# Substitutions in a nanobody against a Mesotoga Nudix hydrolase domain-containing protein

The target, a Nudix hydrolase domain-containing protein from Mesotoga: MKVEFYERCQIEDKKLMYAVVVSNYRGSWLFVRHKARTTWEIPGGRREYDEPIIETAHRELFEETGALKYVLTEVCDYSVTGDSPDYGRVYFAEIAELGQLPSFEIAARTLSTNLPDQMTYPDIQSQIFEKVLAIRERGHLF

The starting nanobody (numbered sequentially, not by an antibody scheme): DVQLQESGGGLVQAGGSLRLSCAASGSLARMVVYGWWRQAPGKEREFVARISSTGRITLADSVKGRFTISIDSAENTLALQMNRLKPEDTAVYYCFASTTVTYWGQGTQVTVSS

The two are predicted to dock like this:
Amino acid sequence: MKVEFYERCQIEDKKLMYAVVVSNYRGSWLFVRHKARTTWEIPGGRREYDEPIIETAHRELFEETGALKYVLTEVCDYSVTGDSPDYGRVYFAEIAELGQLPSFEIAARTLSTNLPDQMTYPDIQSQIFEKVLAIRERGHLF
Amino acid sequence: DVQLQESGGGLVQAGGSLRLSCAASGSLARMVVYGWWRQAPGKEREFVARISSTGRITLADSVKGRFTISIDSAENTLALQMNRLKPEDTAVYYCFASTTVTYWGQGTQVTVSS
Repeated sequence: MKVEFYERCQIEDKKLMYAVVVSNYRGSWLFVRHKARTTWEIPGGRREYDEPIIETAHRELFEETGALKYVLTEVCDYSVTGDSPDYGRVYFAEIAELGQLPSFEIAARTLSTNLPDQMTYPDIQSQIFEKVLAIRERGHLF
Repeated sequence: DVQLQESGGGLVQAGGSLRLSCAASGSLARMVVYGWWRQAPGKEREFVARISSTGRITLADSVKGRFTISIDSAENTLALQMNRLKPEDTAVYYCFASTTVTYWGQGTQVTVSS
């Protein structure tokens, strides 16, 4: 699968299917594990019908991490080629406060200094994570 | 800068009702999501209810069928109608509203006696 990156907000909202929220809490990166899985992933998920992508980002961040206080920054857009081109928007969340993990699809959350070894979508999400790190290190957005 | 202020908390008998209100110093119409969390003594703050700017509502399982969340853009307020209250609903209730930044209220105490 090929991942391509676009400048932030380059893809029209209506074409975006996913929001991916690369999340940092007190200097550590936050990853989540879905109830049906043994692997970790970056918080995020699929747009629901009629939902603006920014609402998807807020909803998935809350549902998957329990974040109470945070700042969301739009970082870039991406596409994944395969059965059909899927577009997504990458956000960065600087989380100041976490609450109880809500009782939805997530079994656990974890904090790590880098990507966990056992990722659900290792090719796609490793590229997204490294892209966010590269942009952050240059200091352009956040 | 948006400041949020809860009101409507208090002491109520089990089975009773309360309506919490959250007033904002700035326009709530510009927010993306709104909601309520609560914190009982000795426990972590937990999710209660949220509503998005497009009207999508999510309720915690423990309050489904009993609580209703709504937003009144004309009065610039967020509301939580709490019916059939139980002692385990006793907590400080916090409203929030978010854009790229999340704003929180100071909290209002709800106490449900048996």

All structures and binding outcomes here are computed predictions, and none has been measured in an experiment.

## 1. p.Arg56Ser

The CDR2 substitution p.Arg56Ser is predicted to bind worse than the starting design. In the parent, Arg56 forms a salt bridge with target Glu48, hydrogen bonds to the backbone of target Tyr49 and lies against target Glu51. A long, positively charged side chain suits this acidic loop, and serine has neither the reach nor the charge. That is the likely cause, although the mutant cannot be placed reliably enough to read its contacts. Arg56 stays.

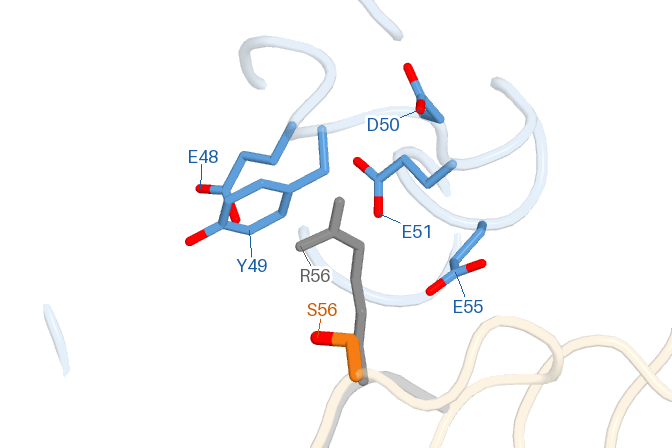
Binder p.Arg56Ser beside target Glu48, Tyr49, Asp50, Glu51 and Glu55, with the old side chain in gray, the new one in orange and target residues in blue. Here and below, any dashes link polar atoms that lie close in one sampled model; the text goes by what most predictions agree on, which may be fewer bonds.

## 2. p.Thr54Ala/p.Arg56Tyr

The CDR2 pair p.Thr54Ala/p.Arg56Tyr is disfavored by the calculation. The parent's Thr54 rests on target Pro52 and hydrogen bonds to Glu55, on a target helix, through both backbone and side chain. Alanine has no hydroxyl and only grazes that glutamate.

Binder Tyr56 lies against target Tyr49 and hydrogen bonds to target Asp50, but the salt bridge is gone. Binder Arg50 also ends up near the like charge of target Arg59. Either substitution could be responsible, and neither is kept.

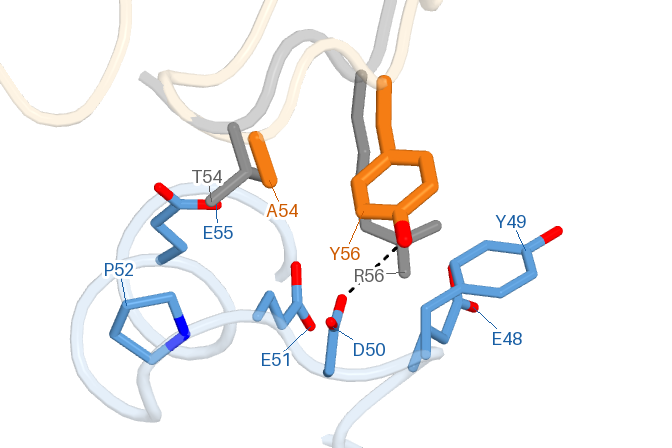
Binder p.Thr54Ala/p.Arg56Tyr with target Glu48 through Pro52 and Glu55.

## 3. p.Thr100Glu

With p.Thr100Glu in CDR3, predicted binding is essentially unchanged. Threonine and glutamate make the same main-chain hydrogen bond with Leu72, on a strand of the target. A bond between backbones needs no particular side chain, which probably explains why the added length and charge are tolerated. The starting design remains the parent.

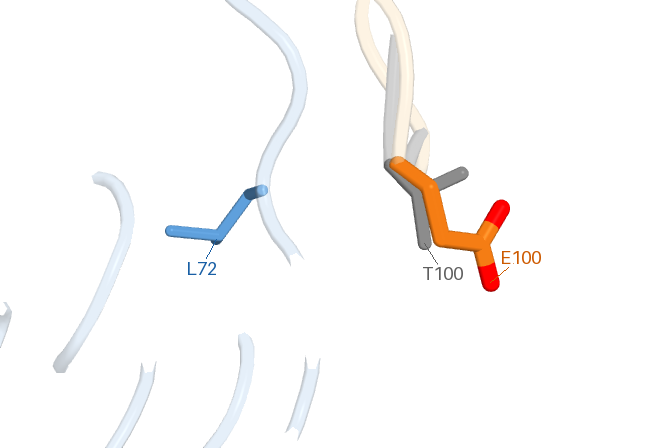
Binder p.Thr100Glu next to target Leu72.

## 4. p.Thr99Asn

The neighboring CDR3 substitution, p.Thr99Asn, is predicted to stabilize the complex. The backbone of binder residue 99 hydrogen bonds to His58 on the target helix both before and after, so the contacts do not explain the gain. Asparagine lacks threonine's beta branch and may fit the local loop shape more easily, but that is conjecture. This mutant becomes the parent.

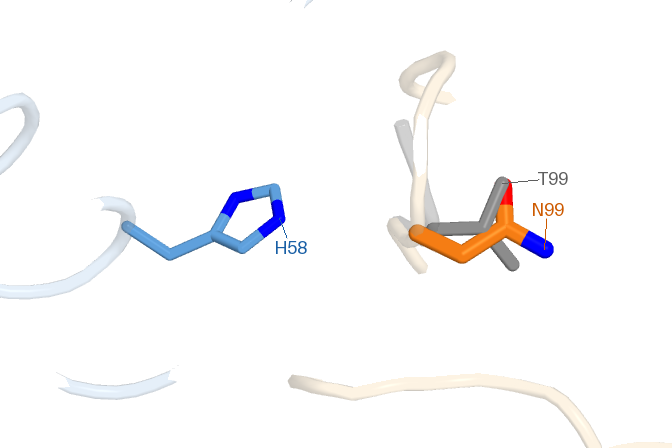
Binder p.Thr99Asn next to target His58.

## 5. p.Ser53Arg/p.Thr100Asp

Combining CDR2 and CDR3 changes in p.Ser53Arg/p.Thr100Asp gives stronger predicted binding. Binder Ser53 hydrogen bonds to target Glu55, whereas the arginine only brushes it. Asp100 keeps the main-chain bond with target Leu72, and framework Glu44 loses its contact with target Gln100.

Nothing in these contacts accounts for an improvement. Arginine might offer longer-range attraction to the acidic patch around target Glu55, but the two substitutions arrive together and neither can be given the credit. Both are carried forward.

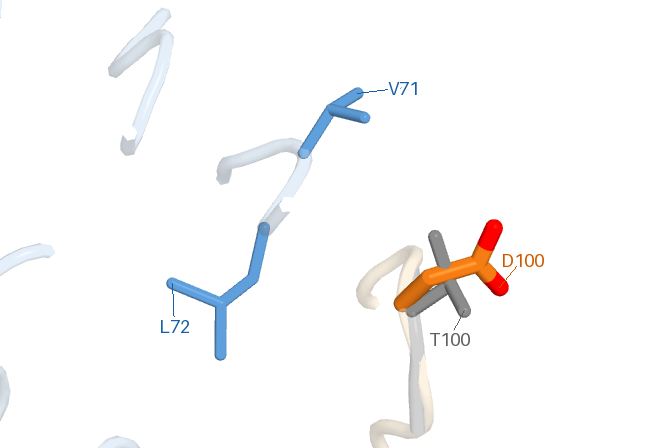
Binder p.Thr100Asp with target Val71 and Leu72.

## 6. p.Thr54Ser

The calculation favors p.Thr54Ser, which removes a methyl group from CDR2. Serine retains the backbone and side-chain hydrogen bonds to target Glu55 and still sits against target Pro52. Only threonine's packing against the glutamate disappears. The hydroxyl therefore looks like the useful part of this side chain, and it may meet the carboxylate more comfortably without the methyl. Ser54 joins the parent.

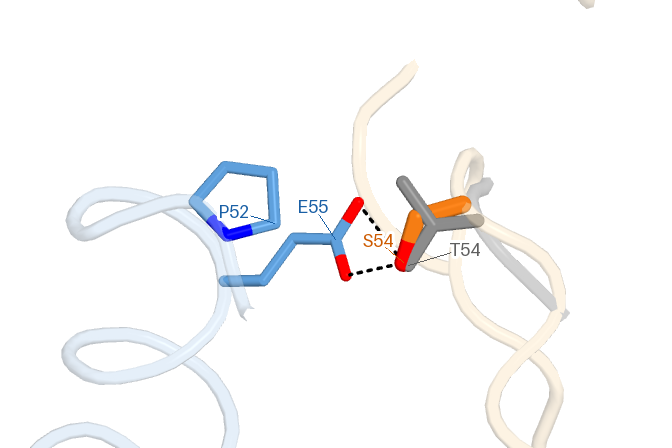
Binder p.Thr54Ser with target Pro52 and Glu55.

## 7. p.Thr58Ile/p.Thr102Asp

The double mutant p.Thr58Ile/p.Thr102Asp is predicted to bind far worse. In the parent, Thr58 of CDR2 touches target Phe104. Thr102 of CDR3 lies against target Lys69, pairs backbone to backbone with target Tyr70, and also bonds to that backbone through its hydroxyl.

The mutant has no dependable modelled pose, so any explanation rests on the parent's structure. Aspartate would put a charge, normally unable to donate a hydrogen bond, against the target strand, while isoleucine adds bulk near target Phe104. The two effects cannot be separated, and both threonines stay.

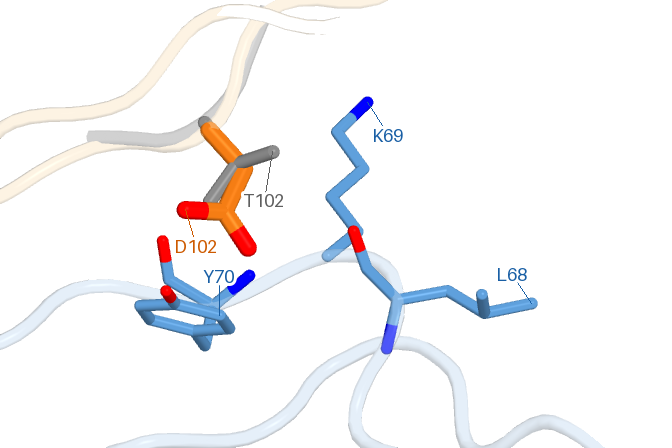
Binder p.Thr102Asp, with the mutant overlaid on the parent's pose, beside target Leu68, Lys69 and Tyr70.

## 8. p.Arg56Leu

Predicted binding is much weaker with p.Arg56Leu in CDR2. Leucine makes only glancing contact with target Glu51, and it replaces neither the salt bridge to target Glu48 nor the hydrogen bond to the target's Tyr49 backbone. Across the interface, binder Thr102 also loses its side-chain bond to target Tyr70.

Together with the serine and tyrosine mutants, this suggests that the acidic loop calls for arginine's charge and hydrogen bond donors, which hydrophobic bulk cannot supply. The parent is retained.

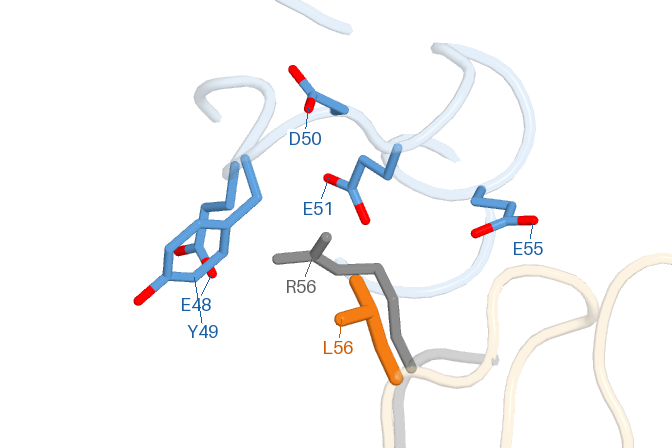
Binder p.Arg56Leu with target Glu48, Tyr49, Asp50, Glu51 and Glu55.

## 9. p.Ser98Ala

The CDR3 mutant p.Ser98Ala is predicted to bind better. Serine and alanine alike only skim target His58 and Tyr70, and the differences appear nearby: binder Thr102 now packs against target Tyr70, and framework Trp104 against target Lys69. Removing a hydroxyl that has no bonding partner on the target may let this stretch settle closer to the target strand. Ala98 is carried forward.

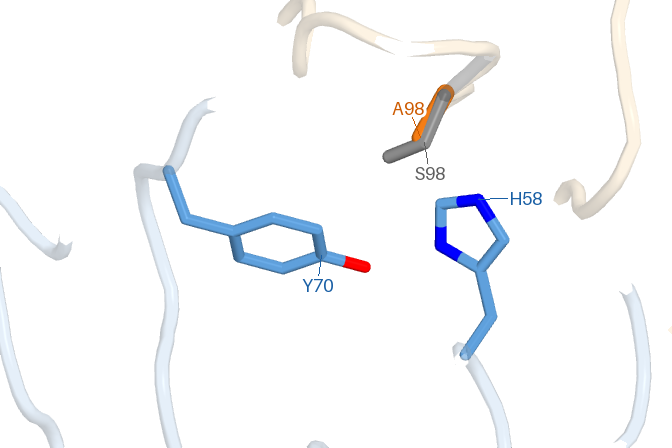
Binder p.Ser98Ala near target His58 and Tyr70.

## 10. p.Ser52Asn

In CDR2, p.Ser52Asn is predicted to destabilize the complex severely. Like serine, the asparagine touches target Glu55 and hydrogen bonds to it, but its neighbors suffer. Binder Ser54 loses its backbone bond to that glutamate and its contact with target Pro52, and binder Val32 comes away from target His58.

A new contact between binder Arg56 and target Tyr49 does not compensate. The larger amide probably crowds a closely fitted loop, so keeping a residue's own hydrogen bond is not enough. Ser52 stays.

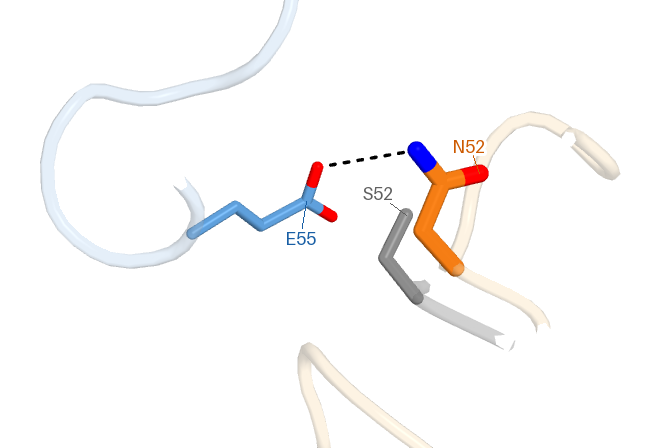
Binder p.Ser52Asn next to target Glu55.

## 11. p.Arg53Lys

Exchanging one positive CDR2 residue for another, p.Arg53Lys is neutral in the calculation. Both side chains have only marginal contact with target Glu55, so the guanidinium group appears to have no specific job here. Because the charge is conserved, this mutant does not test whether charge matters. The parent keeps Arg53.

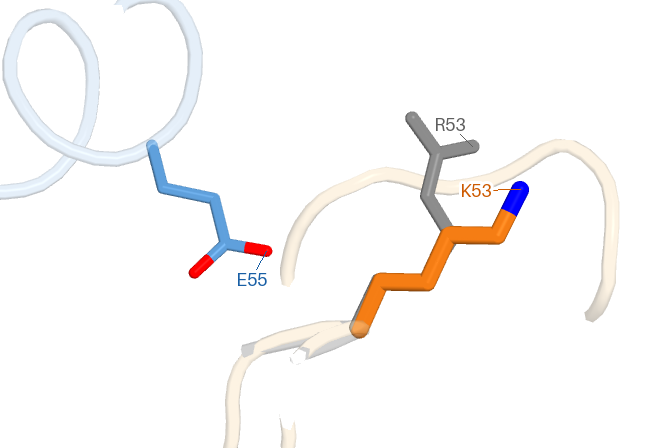
Binder p.Arg53Lys near target Glu55.

## 12. p.Ser54Asn/p.Asp100Glu

The pair p.Ser54Asn/p.Asp100Glu, spanning CDR2 and CDR3, is strongly disfavored by the calculation. Asn54 gives up serine's hydrogen bonds to target Glu55 and merely brushes target Asp50 and Pro52, while Glu100 preserves the backbone bond with target Leu72.

The disturbance spreads. Binder Val32 leaves target Glu55 and His58, although Val33 picks up contact with the glutamate. Binder Trp37 leaves target Leu68, and binder Arg50 nears the positive charge of target Arg59. Since glutamate at position 100 is tolerated in mutant 3, Asn54 is the likelier cause, though it is not tested alone. Neither substitution is kept.

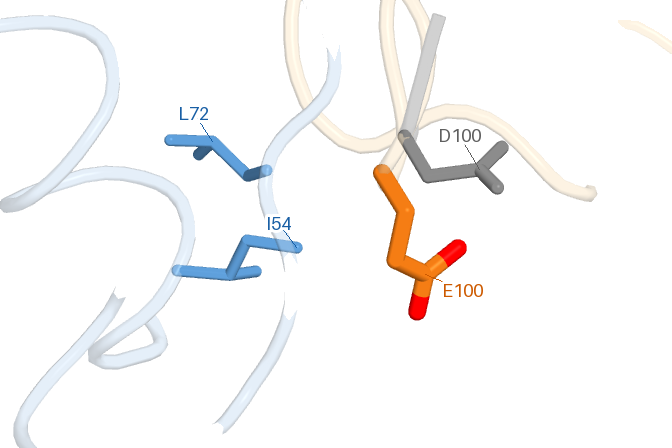
Binder p.Asp100Glu with target Ile54 and Leu72.

## 13. p.Arg50Gln

At the start of CDR2, p.Arg50Gln weakens predicted binding. The parent's arginine lies across Arg59 and Phe62 of the target helix, whereas glutamine reaches only Phe62. Binder Trp37 also loses contact with that phenylalanine, as does binder Ser54 with target Pro52.

The framework gains contacts, Trp37 with target Gly66 and Arg45 with target Leu68 and the Gln100 backbone, but they do not make up the difference. Arginine's long packing surface seems to be worth more than any relief from having a like charge nearby. Arg50 stays.

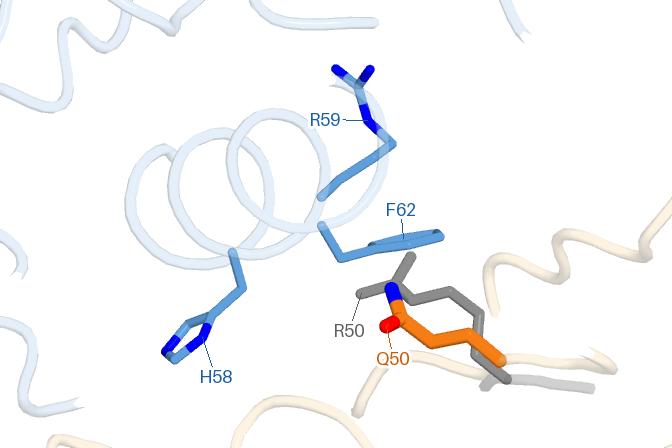
Binder p.Arg50Gln with target His58, Arg59 and Phe62.

## 14. p.Asp100Ser/p.Thr102Ser

Placing two serines in CDR3, p.Asp100Ser/p.Thr102Ser leaves predicted binding about where it is. Both positions keep their main-chain bonds, to target Leu72 and Tyr70 respectively. Ser102 also preserves the hydroxyl bond and the packing with Tyr70. It no longer rests on target Lys69, while binder Phe96 gains contact with target Tyr70.

This fits a permissive position 100 and a position 102 that is served by either small hydroxyl residue. The parent is unchanged.

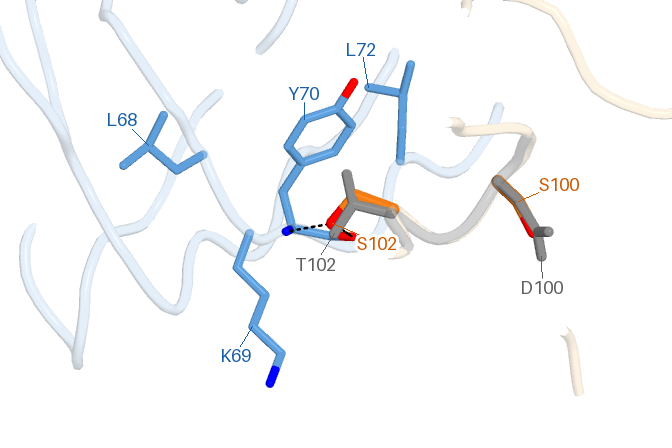
Binder p.Asp100Ser/p.Thr102Ser along target Leu68, Lys69, Tyr70 and Leu72.

## 15. p.Val32Asn

The CDR1 mutant p.Val32Asn is predicted to bind about as well as the parent. Valine sits against Ile54, Glu55 and His58 on the target helix, and asparagine keeps the contacts with Ile54 and His58. A polar residue of similar size apparently covers this spot adequately, so it may not need to be hydrophobic. Val32 is retained.

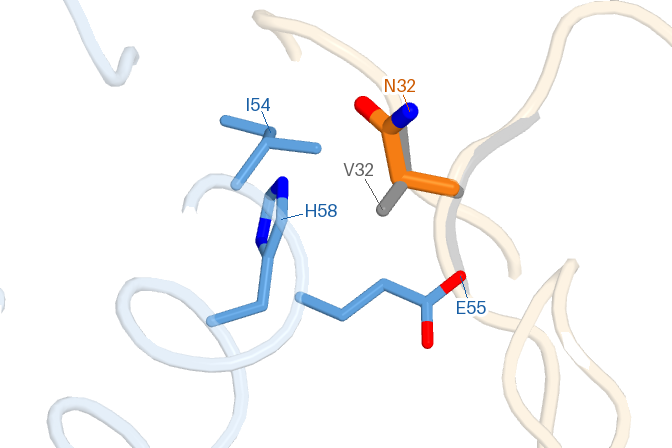
Binder p.Val32Asn with target Ile54, Glu55 and His58.

## 16. p.Thr102Tyr

A large loss of predicted binding follows p.Thr102Tyr in CDR3. Tyrosine spreads over target Leu68, Lys69 and Tyr70 and hydrogen bonds to the Leu68 backbone, but threonine's main-chain and hydroxyl bonds to target Tyr70 are lost.

Distant contacts shift as well. Binder Arg56 trades its hydrogen bond to target Tyr49 for packing and approaches target Arg59, while binder Ser54 and Glu44 leave target Pro52 and Gln100 respectively. A new salt bridge from binder Arg45 to target Glu97 does not rescue the mutant. The ring probably pries the paired backbones apart and shifts the whole nanobody. Thr102 stays.

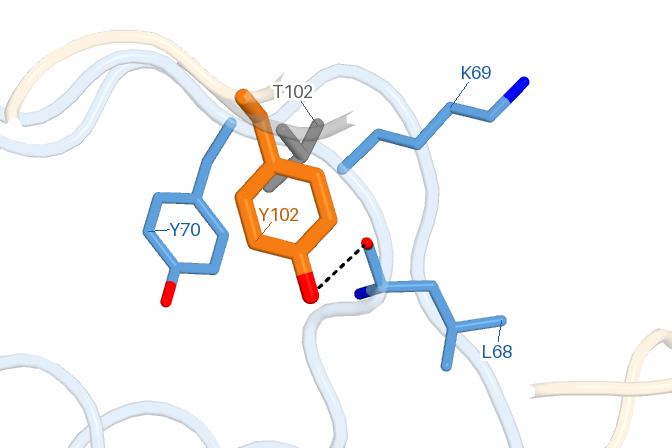
Binder p.Thr102Tyr with target Leu68, Lys69 and Tyr70.

## 17. p.Arg53Asn

Removing a CDR2 charge with p.Arg53Asn makes no appreciable difference to predicted binding. Asparagine, like arginine and lysine, scarcely meets target Glu55. Positive charge thus seems unnecessary here, which argues against an electrostatic role for Arg53 in mutant 5. The parent stands.

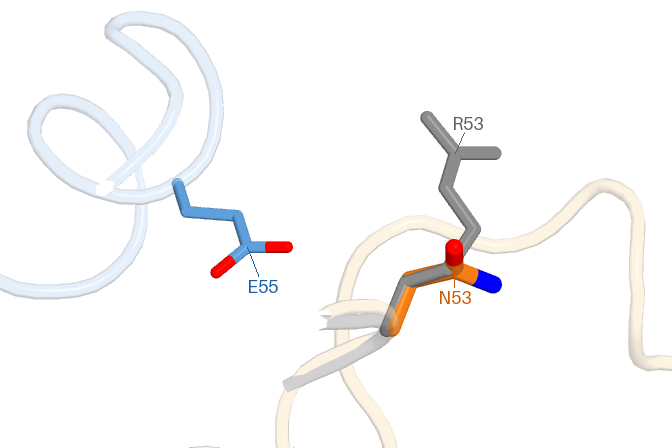
Binder p.Arg53Asn near target Glu55.

## The best design and what the target wants

The best design is mutant 9, which carries p.Ser53Arg/p.Thr54Ser/p.Ser98Ala/p.Thr99Asn/p.Thr100Asp. It is predicted to bind far better than the starting nanobody, and its interface is modelled with confidence.

Its sequence: DVQLQESGGGLVQAGGSLRLSCAASGSLARMVVYGWWRQAPGKEREFVARISRSGRITLADSVKGRFTISIDSAENTLALQMNRLKPEDTAVYYCFAANDVTYWGQGTQVTVSS

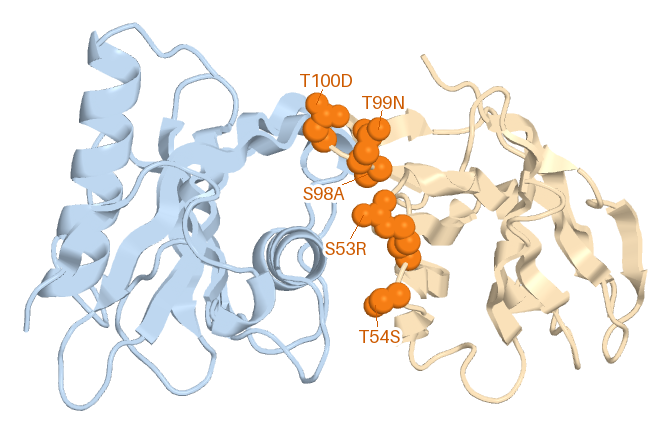
The whole final complex, with the target in pale blue, the binder in pale orange and the side chains that differ from the start as orange spheres.

Facing the target's acidic loop and the start of its helix, the predictions favor a precise polar fit from CDR2. That means arginine at binder position 56, to reach target Glu48 and the Tyr49 backbone, and serines at 52 and 54 to hold target Glu55. Further along the helix, they favor the long side chain of binder Arg50 across target Arg59 and Phe62. Framework Trp37, Phe47 and Trp104 add aromatic packing around target Phe62 and Leu68, although no mutant tests them.

Along the target strand from Tyr70 to Leu72, the predictions favor CDR3 backbone pairing, with a small hydroxyl residue at binder position 102. Alanine at 98 and asparagine at 99 are also preferred, perhaps through their effect on loop shape. Binder positions 32, 53 and 100 accept the polar alternatives tried and appear to offer the most freedom.

The changes to avoid, by these calculations, are replacing binder Arg56 with an uncharged residue, shortening Arg50, and adding bulk at 52, 102 and probably 54. Larger side chains at these small polar positions can make contacts of their own, yet they come with the loss of backbone hydrogen bonds that seem to hold the nanobody in place.